User: The target is a DUF2288 domain-containing protein from a Porticoccaceae bacterium.

Target sequence: MDDLRDHLNLETGKISWRELQKHYAAGNVMAVCKGADLIEIAIAFHEDKRSRVESWLSDKTLFEIDDQLALKLHETDAEHWAVVIPPFVLVQET

Starting minibinder: NRRSRFRRFIRISRYFYRLLRSLFRRFLEKVERDGVSEEEFEEFYRETLDLMLDFLDFARDIARR

Modelled complex:
């Protein structure tokens, strides 16, 4: 578990909305609210922990970016931390 | 597969349509309120071209996949 966390931390990078938007338009982006542990959630995705993921979706810690928010993020070219767990890109605003 | 490509194309089209609509609405409201300078028109033109090029690039990616 520590090895996976370290690996995912190393693979986490900064990406602007301009670079992120092709992944968003493809339907592959899941967002994580500020204050939550992006890497903990990425681990759960990697390990296919469906009940944990459902719990985070239910409490809005993890969410899909709707059209209104996407317009705002495009307008500000918002920077995100991003980690890829195929087919998903998990993102969190910096 | 074709259903996956179709869904992605619709999703991408909706995203870019909303962006373009927002851009045009803001520009046309500015024209009506204050008029626009040549610089403001050129910026609008460039932003419009950028959106269209981004859409074509994404559509091309769908066709290749």
């Amino acid at each position: 578990m520590d090895d996976l966390r370290d690996h995912l931390n190393l693979e986490t990078g900064k990406i602007s909305w301009r670079e992120l938007q092709k992944h968003y338009a493809a339907g592959n982006v899941m967002a994580v609210c500020k204050g939550a542990d992006l890497i903990e959630i990425a681990i759960a995705f990697h390990e296919d922990k469906r009940s944990r993921v459902e719990s985070w979706l239910s409490d809005k810690t993890l969410f899909e970016i709707d059209d209104q928010l996407a317009l705002k993020l495009h307008e500000t070219d918002a920077e995100h931390w991003a980690v890829v767990i195929p087919p998903f890109v998990l993102v969190q605003e910096t | 597969n074709r259903r996956s490509r179709f869904r992605r194309f619709i999703r991408i089209s909706r995203y870019f349509y909303r962006l373009l609509r927002s851009l045009f609405r803001r520009f046309l409201e500015k024209v009506e309120r204050d008029g626009v300078s040549e610089e403001e028109f050129e910026e609008f033109y460039r932003e419009t071209l950028d959106l269209m090029l981004d859409f074509l690039d994404f559509a091309r990616d769908i066709a290749r996949r």

None of these binders has been made or assayed, so the structures and the effects on binding are all predictions.

What happens when the binder takes R11→Y and L19→Q?

Model: The pair is disfavored by the calculation. In the binder's first helix, R11 grazes target Y24 through G27, while L19 rests against target L71 and H74. The variant has no reliable pose. Glutamine may be too polar for that patch, but either edit could be responsible. The starting sequence remains the working design.

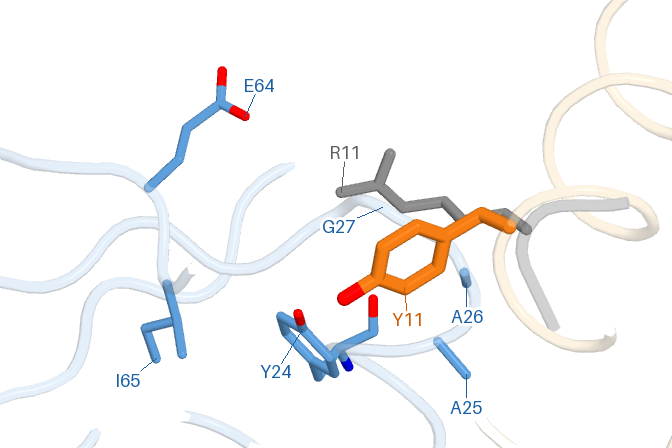
R11→Y is overlaid on the earlier pose near target Y24, A25, A26 and G27, with the old side chain gray, the new one orange and target residues blue. In every panel, a dashed line is a polar contact in that particular model; a bond that most other predictions lack is treated as absent in the text.

User: What about R14→H with Y15→V?

Model: These edits are predicted to impair binding and are dropped. Binder R14 only brushes target D67, whereas Y15 hydrogen-bonds to target W17 and Q21 and lies against Q21 and Y24. Valine has neither the hydroxyl nor the ring, a plausible cost, though the variant's placement is too uncertain to check.

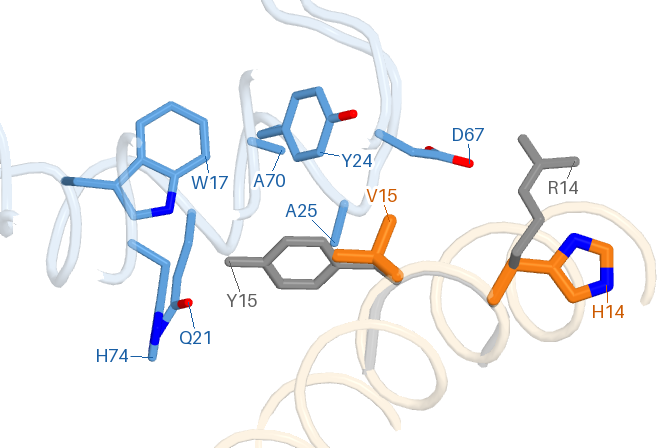
Y15→V and R14→H are overlaid on the earlier pose near target W17, Q21, Y24 and D67.

User: And R11→D by itself?

Model: The calculation strongly favors it, and it enters the working design. Where arginine skimmed the surface, the shorter aspartate settles against target A25 and A26, and the pose shifts. Binder Y15 gains contact with target A25, L19 reaches target A70, and R21 forms a salt bridge with target D67. Binder I12 loosens from target A25, and F58 from K22 and A25. Removing a positive charge from this arginine-rich helix may help it seat near target K22.

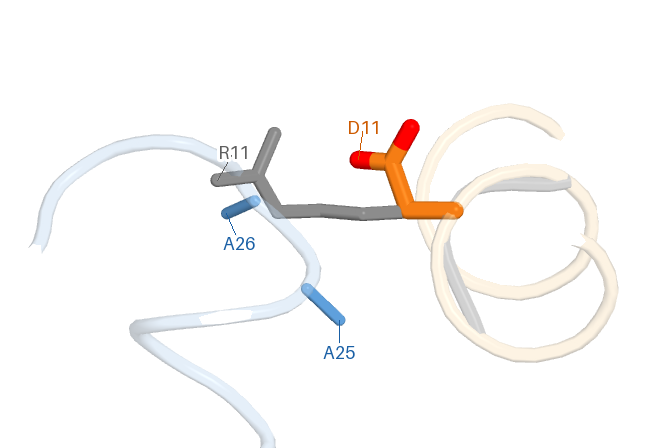
R11→D is shown beside target A25 and A26, with the old binder overlaid on the new pose.

User: What does a step with S22→V and F58→Y do?

Model: It is predicted to improve binding, so both edits are kept. Binder S22 hardly meets target D67, Q68 and L71, but valine's nonpolar branches fit against them. On the second helix, Y58 retains phenylalanine's contact with target Q21 and adds a hydrogen bond to the backbone of target R18. Binder D54 also hydrogen-bonds to target Q21. Either edit could supply the gain.

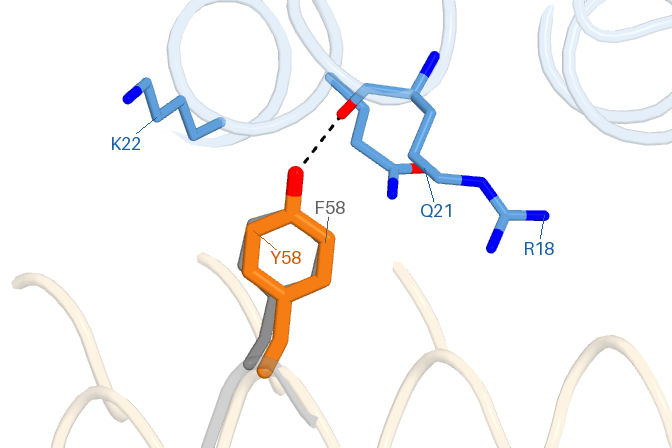
F58→Y is shown with target R18, Q21 and K22.

User: How does I12→L fare?

Model: Predicted binding is essentially unchanged. Leucine sits more snugly on target K22 and A25 than isoleucine does, and target R18 gains a salt bridge with binder D50 and contact with binder D54. These additions bring no clear benefit, so I12 stays.

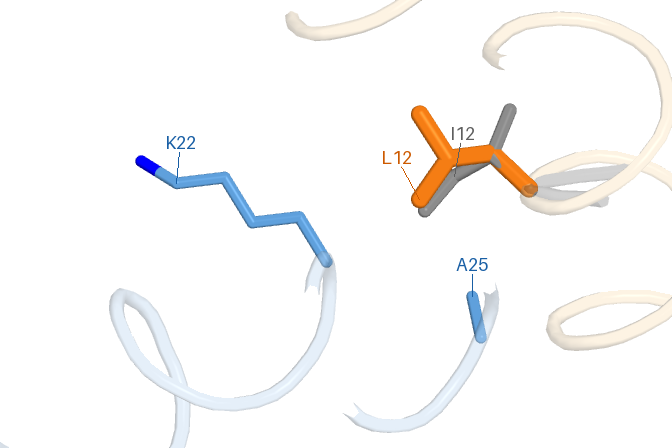
I12→L is shown beside target K22 and A25.

User: Suppose I12→L comes with F16→Y.

Model: That combination is disfavored by the calculation and set aside. Binder F16 lightly touches target Q21 and H74. Tyrosine hydrogen-bonds to Q21, but binder D54 loses its own bond to that residue, and L12 now only grazes target A25. Since I12→L alone is neutral, tyrosine is the likely cause, perhaps by competing for Q21.

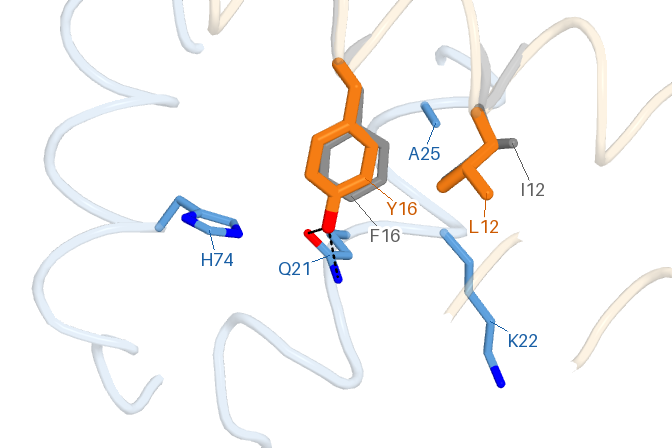
F16→Y and I12→L are shown with target Q21, K22, A25 and H74.

User: What comes of Y15→E and E47→I?

Model: A large loss of binding is predicted, and neither edit is kept. Binder Y15 hydrogen-bonds to target W17 and Q21 while covering Q21, Y24 and A25, a surface glutamate would probably fill poorly. Replacing E47, on the second helix, removes a like charge near target E75, but any benefit is hidden. No dependable pose emerges.

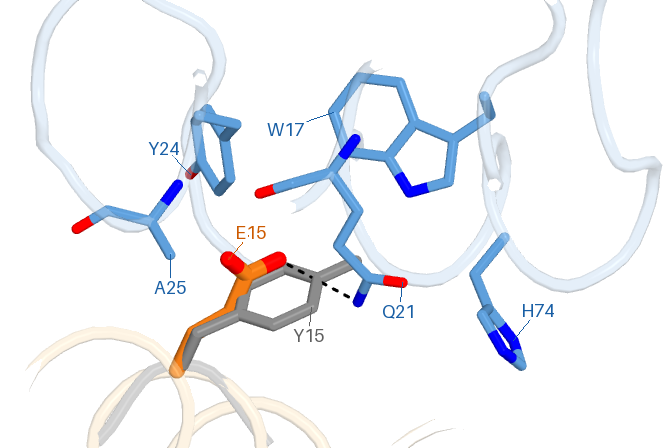
Y15→E is shown with target W17, Q21, Y24, A25 and H74.

User: And L23→Q together with L51→K?

Model: The calculation heavily disfavors them, leaving the working design as it is. Binder L23 is at the fringe of target L71 and E75, and L51 leans on target H74. Both nonpolar side chains turn polar, one of them charged, and the binder can no longer be placed with confidence.

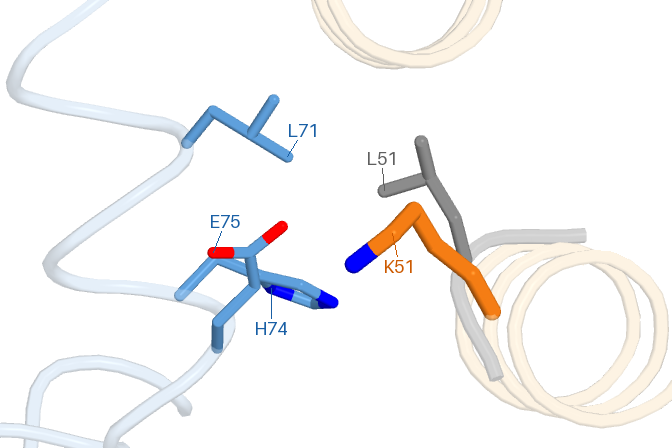
L51→K is shown near target L71, H74 and E75.

User: What does L23→Q do alone?

Model: It is predicted to impair binding, though less severely, and is not adopted. Glutamine keeps a faint touch on target L71 and loses the one on E75, which hardly explains the outcome. The comparison suggests that L51→K adds harm in the previous step, perhaps by putting a charge against target H74.

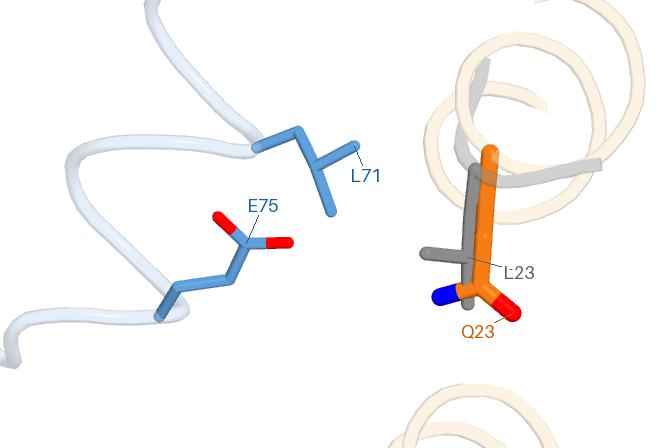
L23→Q is shown beside target L71 and E75.

User: How about R8→E and E40→D?

Model: This step is favored by the calculation, and both edits carry forward. Binder R8 has no lasting target contact, while E8 just reaches target K22, an opposite charge. Binder position 40 makes no stable contact with either acid. Binder Y15 trades its hydrogen bond to target Q21 for one to H74, F16 settles on H74, and D54 loses its bond to Q21. The charge reversal is a plausible cause, but it is not isolated.

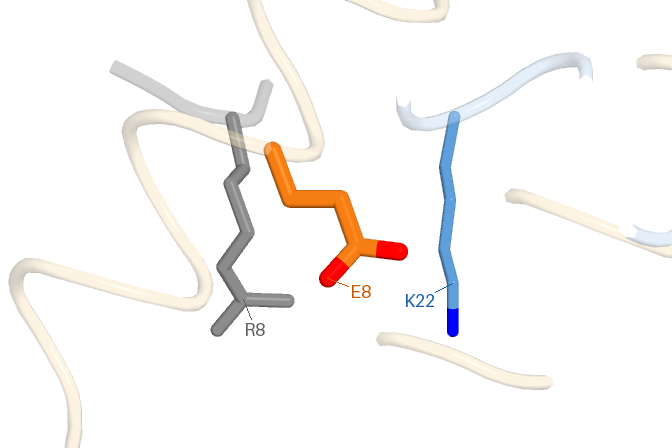
R8→E is shown near target K22.

User: Does L19→I make a difference?

Model: Hardly any, by the calculation. Isoleucine rests on target A70, L71 and H74 just as leucine does, so this patch appears to accept either aliphatic shape. The working design keeps L19.

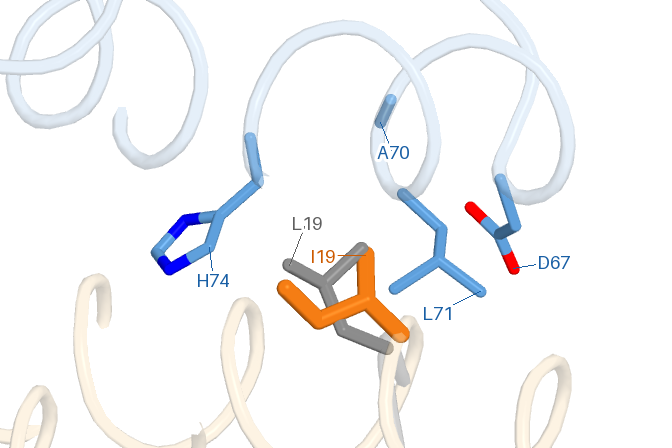
L19→I is shown with target D67, A70, L71 and H74.

User: What happens with R18→F and L23→F?

Model: They are predicted to impair binding sharply and are discarded. Binder R18 makes a salt bridge with target D67 and a hydrogen bond to target Y24. Phenylalanine lies against D67 and L71 but can form neither bond. At binder position 23, contact moves from target L71 to H74. Binder Y15 and F16 swap their H74 contacts for target Q21, D11 slips off target A25, and D54 gains a salt bridge with target R18. Losing the binder's arginine probably matters, though F23 may also crowd H74.

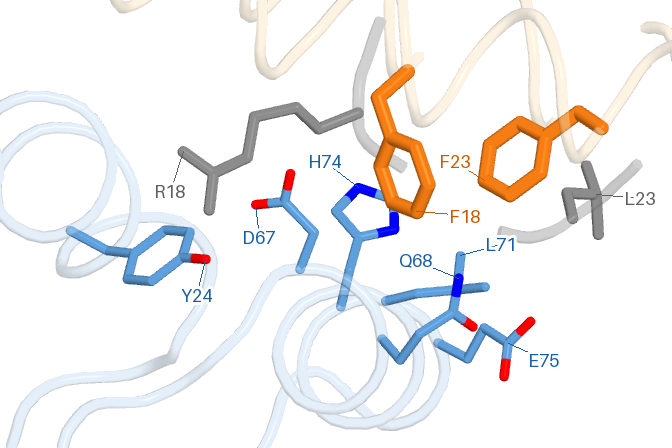
R18→F and L23→F are shown with target Y24, D67, L71 and H74.

User: What about D11→E?

Model: The calculation finds it about neutral. Glutamate keeps the negative charge and the contact with target A25 and A26, so there seems to be room for the longer acid. D11 is retained.

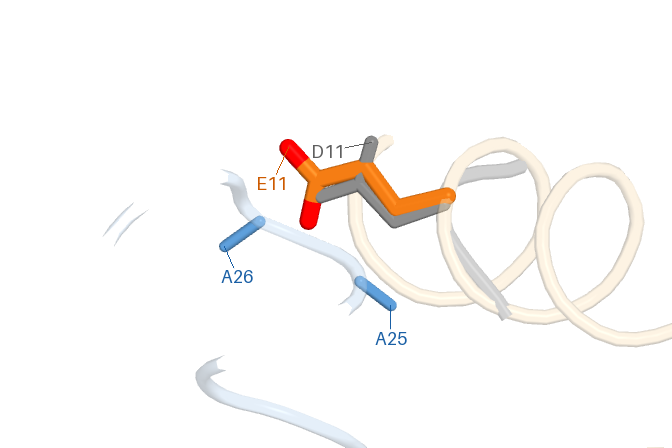
D11→E is shown beside target A25 and A26.

User: How does L23→Q fare in the current working design?

Model: Here it leaves predicted binding about level, and L23 stays. Both leucine and glutamine lie against target L71. The same edit is disfavored before R8→E and E40→D, so its effect seems to depend on the background, possibly because this position now sits closer to L71.

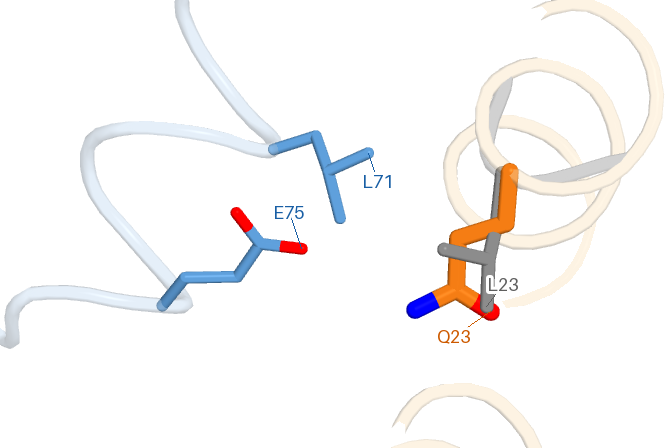
L23→Q is shown with target L71 and E75.

User: And D11→E combined with L23→Q?

Model: Together they are neither favored nor disfavored. Binder E11 preserves the contact with target A25 and A26, and Q23 the contact with target L71. The individually tolerated edits offer nothing extra as a pair, so the working design stands.

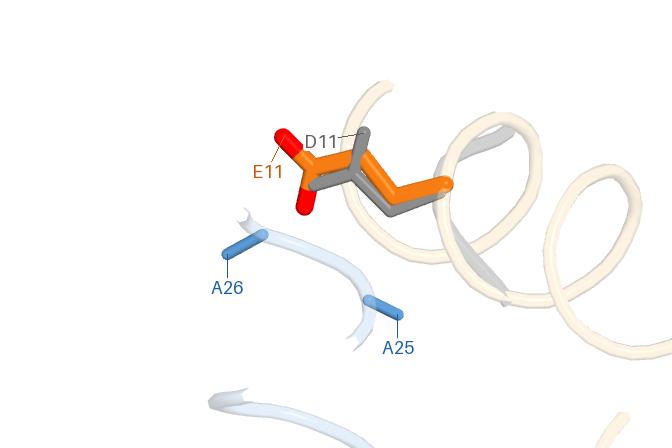
D11→E is shown next to target A25 and A26.

User: What is the effect of Y15→W and F16→D?

Model: Predicted binding falls steeply, and the edits are left out. Binder Y15 hydrogen-bonds to target W17 and H74 and covers Q21, Y24 and A25, while F16 rests on H74. Tryptophan is bulkier and lacks the hydroxyl, and aspartate replaces a nonpolar ring with a charge. With no trustworthy pose, their effects cannot be separated.

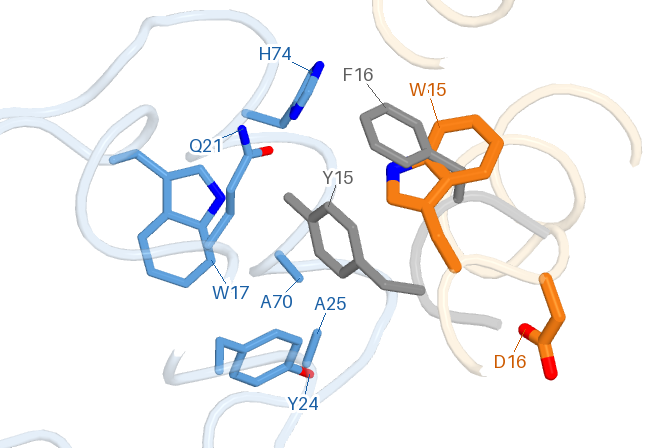
Y15→W and F16→D are overlaid on the earlier pose near target W17, Q21, Y24 and H74.

User: What do D11→A and L19→F do?

Model: The pair is strongly disfavored by the calculation and is not kept. Alanine gives up the charge and the contact with target A26, holding only A25. F19 meets target A70, L71 and H74 as leucine does, but binder R26 loses its salt bridge with target E75 and L51 leaves H74, although Y15 regains its bond to target Q21. The larger ring may push its neighbors away, and the missing acid may contribute too.

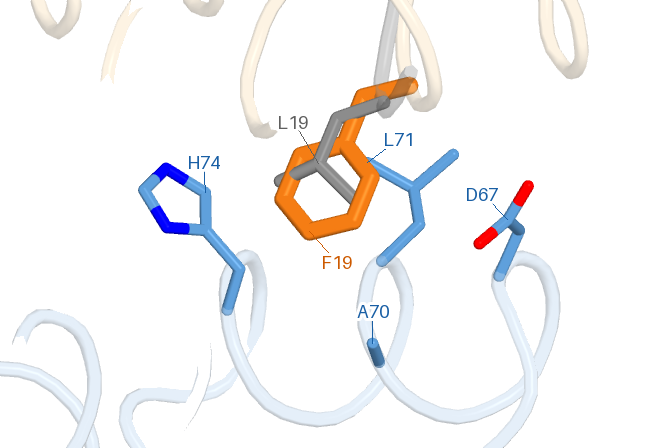
L19→F is shown with target D67, A70, L71 and H74.

User: Which design is best overall, and what does this target want from a binder?

Model: The best carries R8→E, R11→D, S22→V, E40→D and F58→Y. It is strongly favored over the start, and its interface is predicted with confidence.

Final sequence: NRRSRFREFIDISRYFYRLLRVLFRRFLEKVERDGVSEEDFEEFYRETLDLMLDFLDYARDIARR

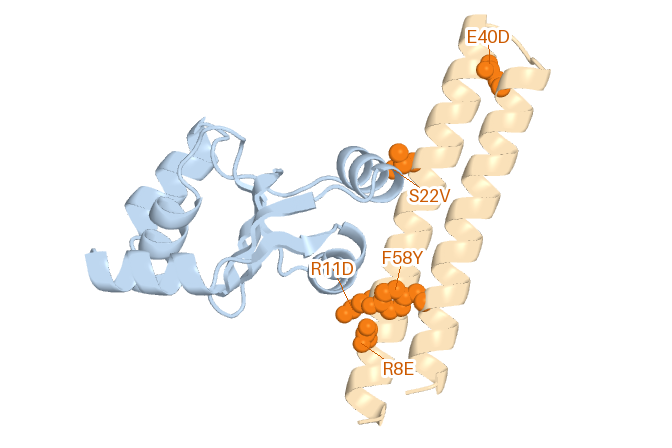
The final complex is shown with the target pale blue, the binder pale orange and the side chains that differ from the start as orange spheres.

The predictions favor an interface carried mainly by the binder's first helix. The clearest preference is for an acid at position 11, against target A25 and A26, where aspartate and glutamate serve equally. Tyrosine at 15 spans target Q21, Y24 and A25 and hydrogen-bonds to W17 and H74. Every variant replacing it is disfavored, though each carries another edit too.

Binder R18 and R26 supply positive partners for target D67 and E75. Around target L71, the calculation favors designs with modest aliphatic side chains: leucine or isoleucine at binder position 19 and valine at 22. Position 23 accepts glutamine only in the later background. Binder F16, L51 and D54 meet target H74, and Y58 rests on target Q21. The support for V22, Y58 and E8 comes only from paired edits.

The predictions argue against arginine at binder position 11 and, less firmly, tyrosine at 16. Paired edits also caution against phenylalanine at 18, 19 or 23, glutamine at 19, and charged replacements for F16 or L51. Extra contacts alone do not ensure better predicted binding, as I12→L shows.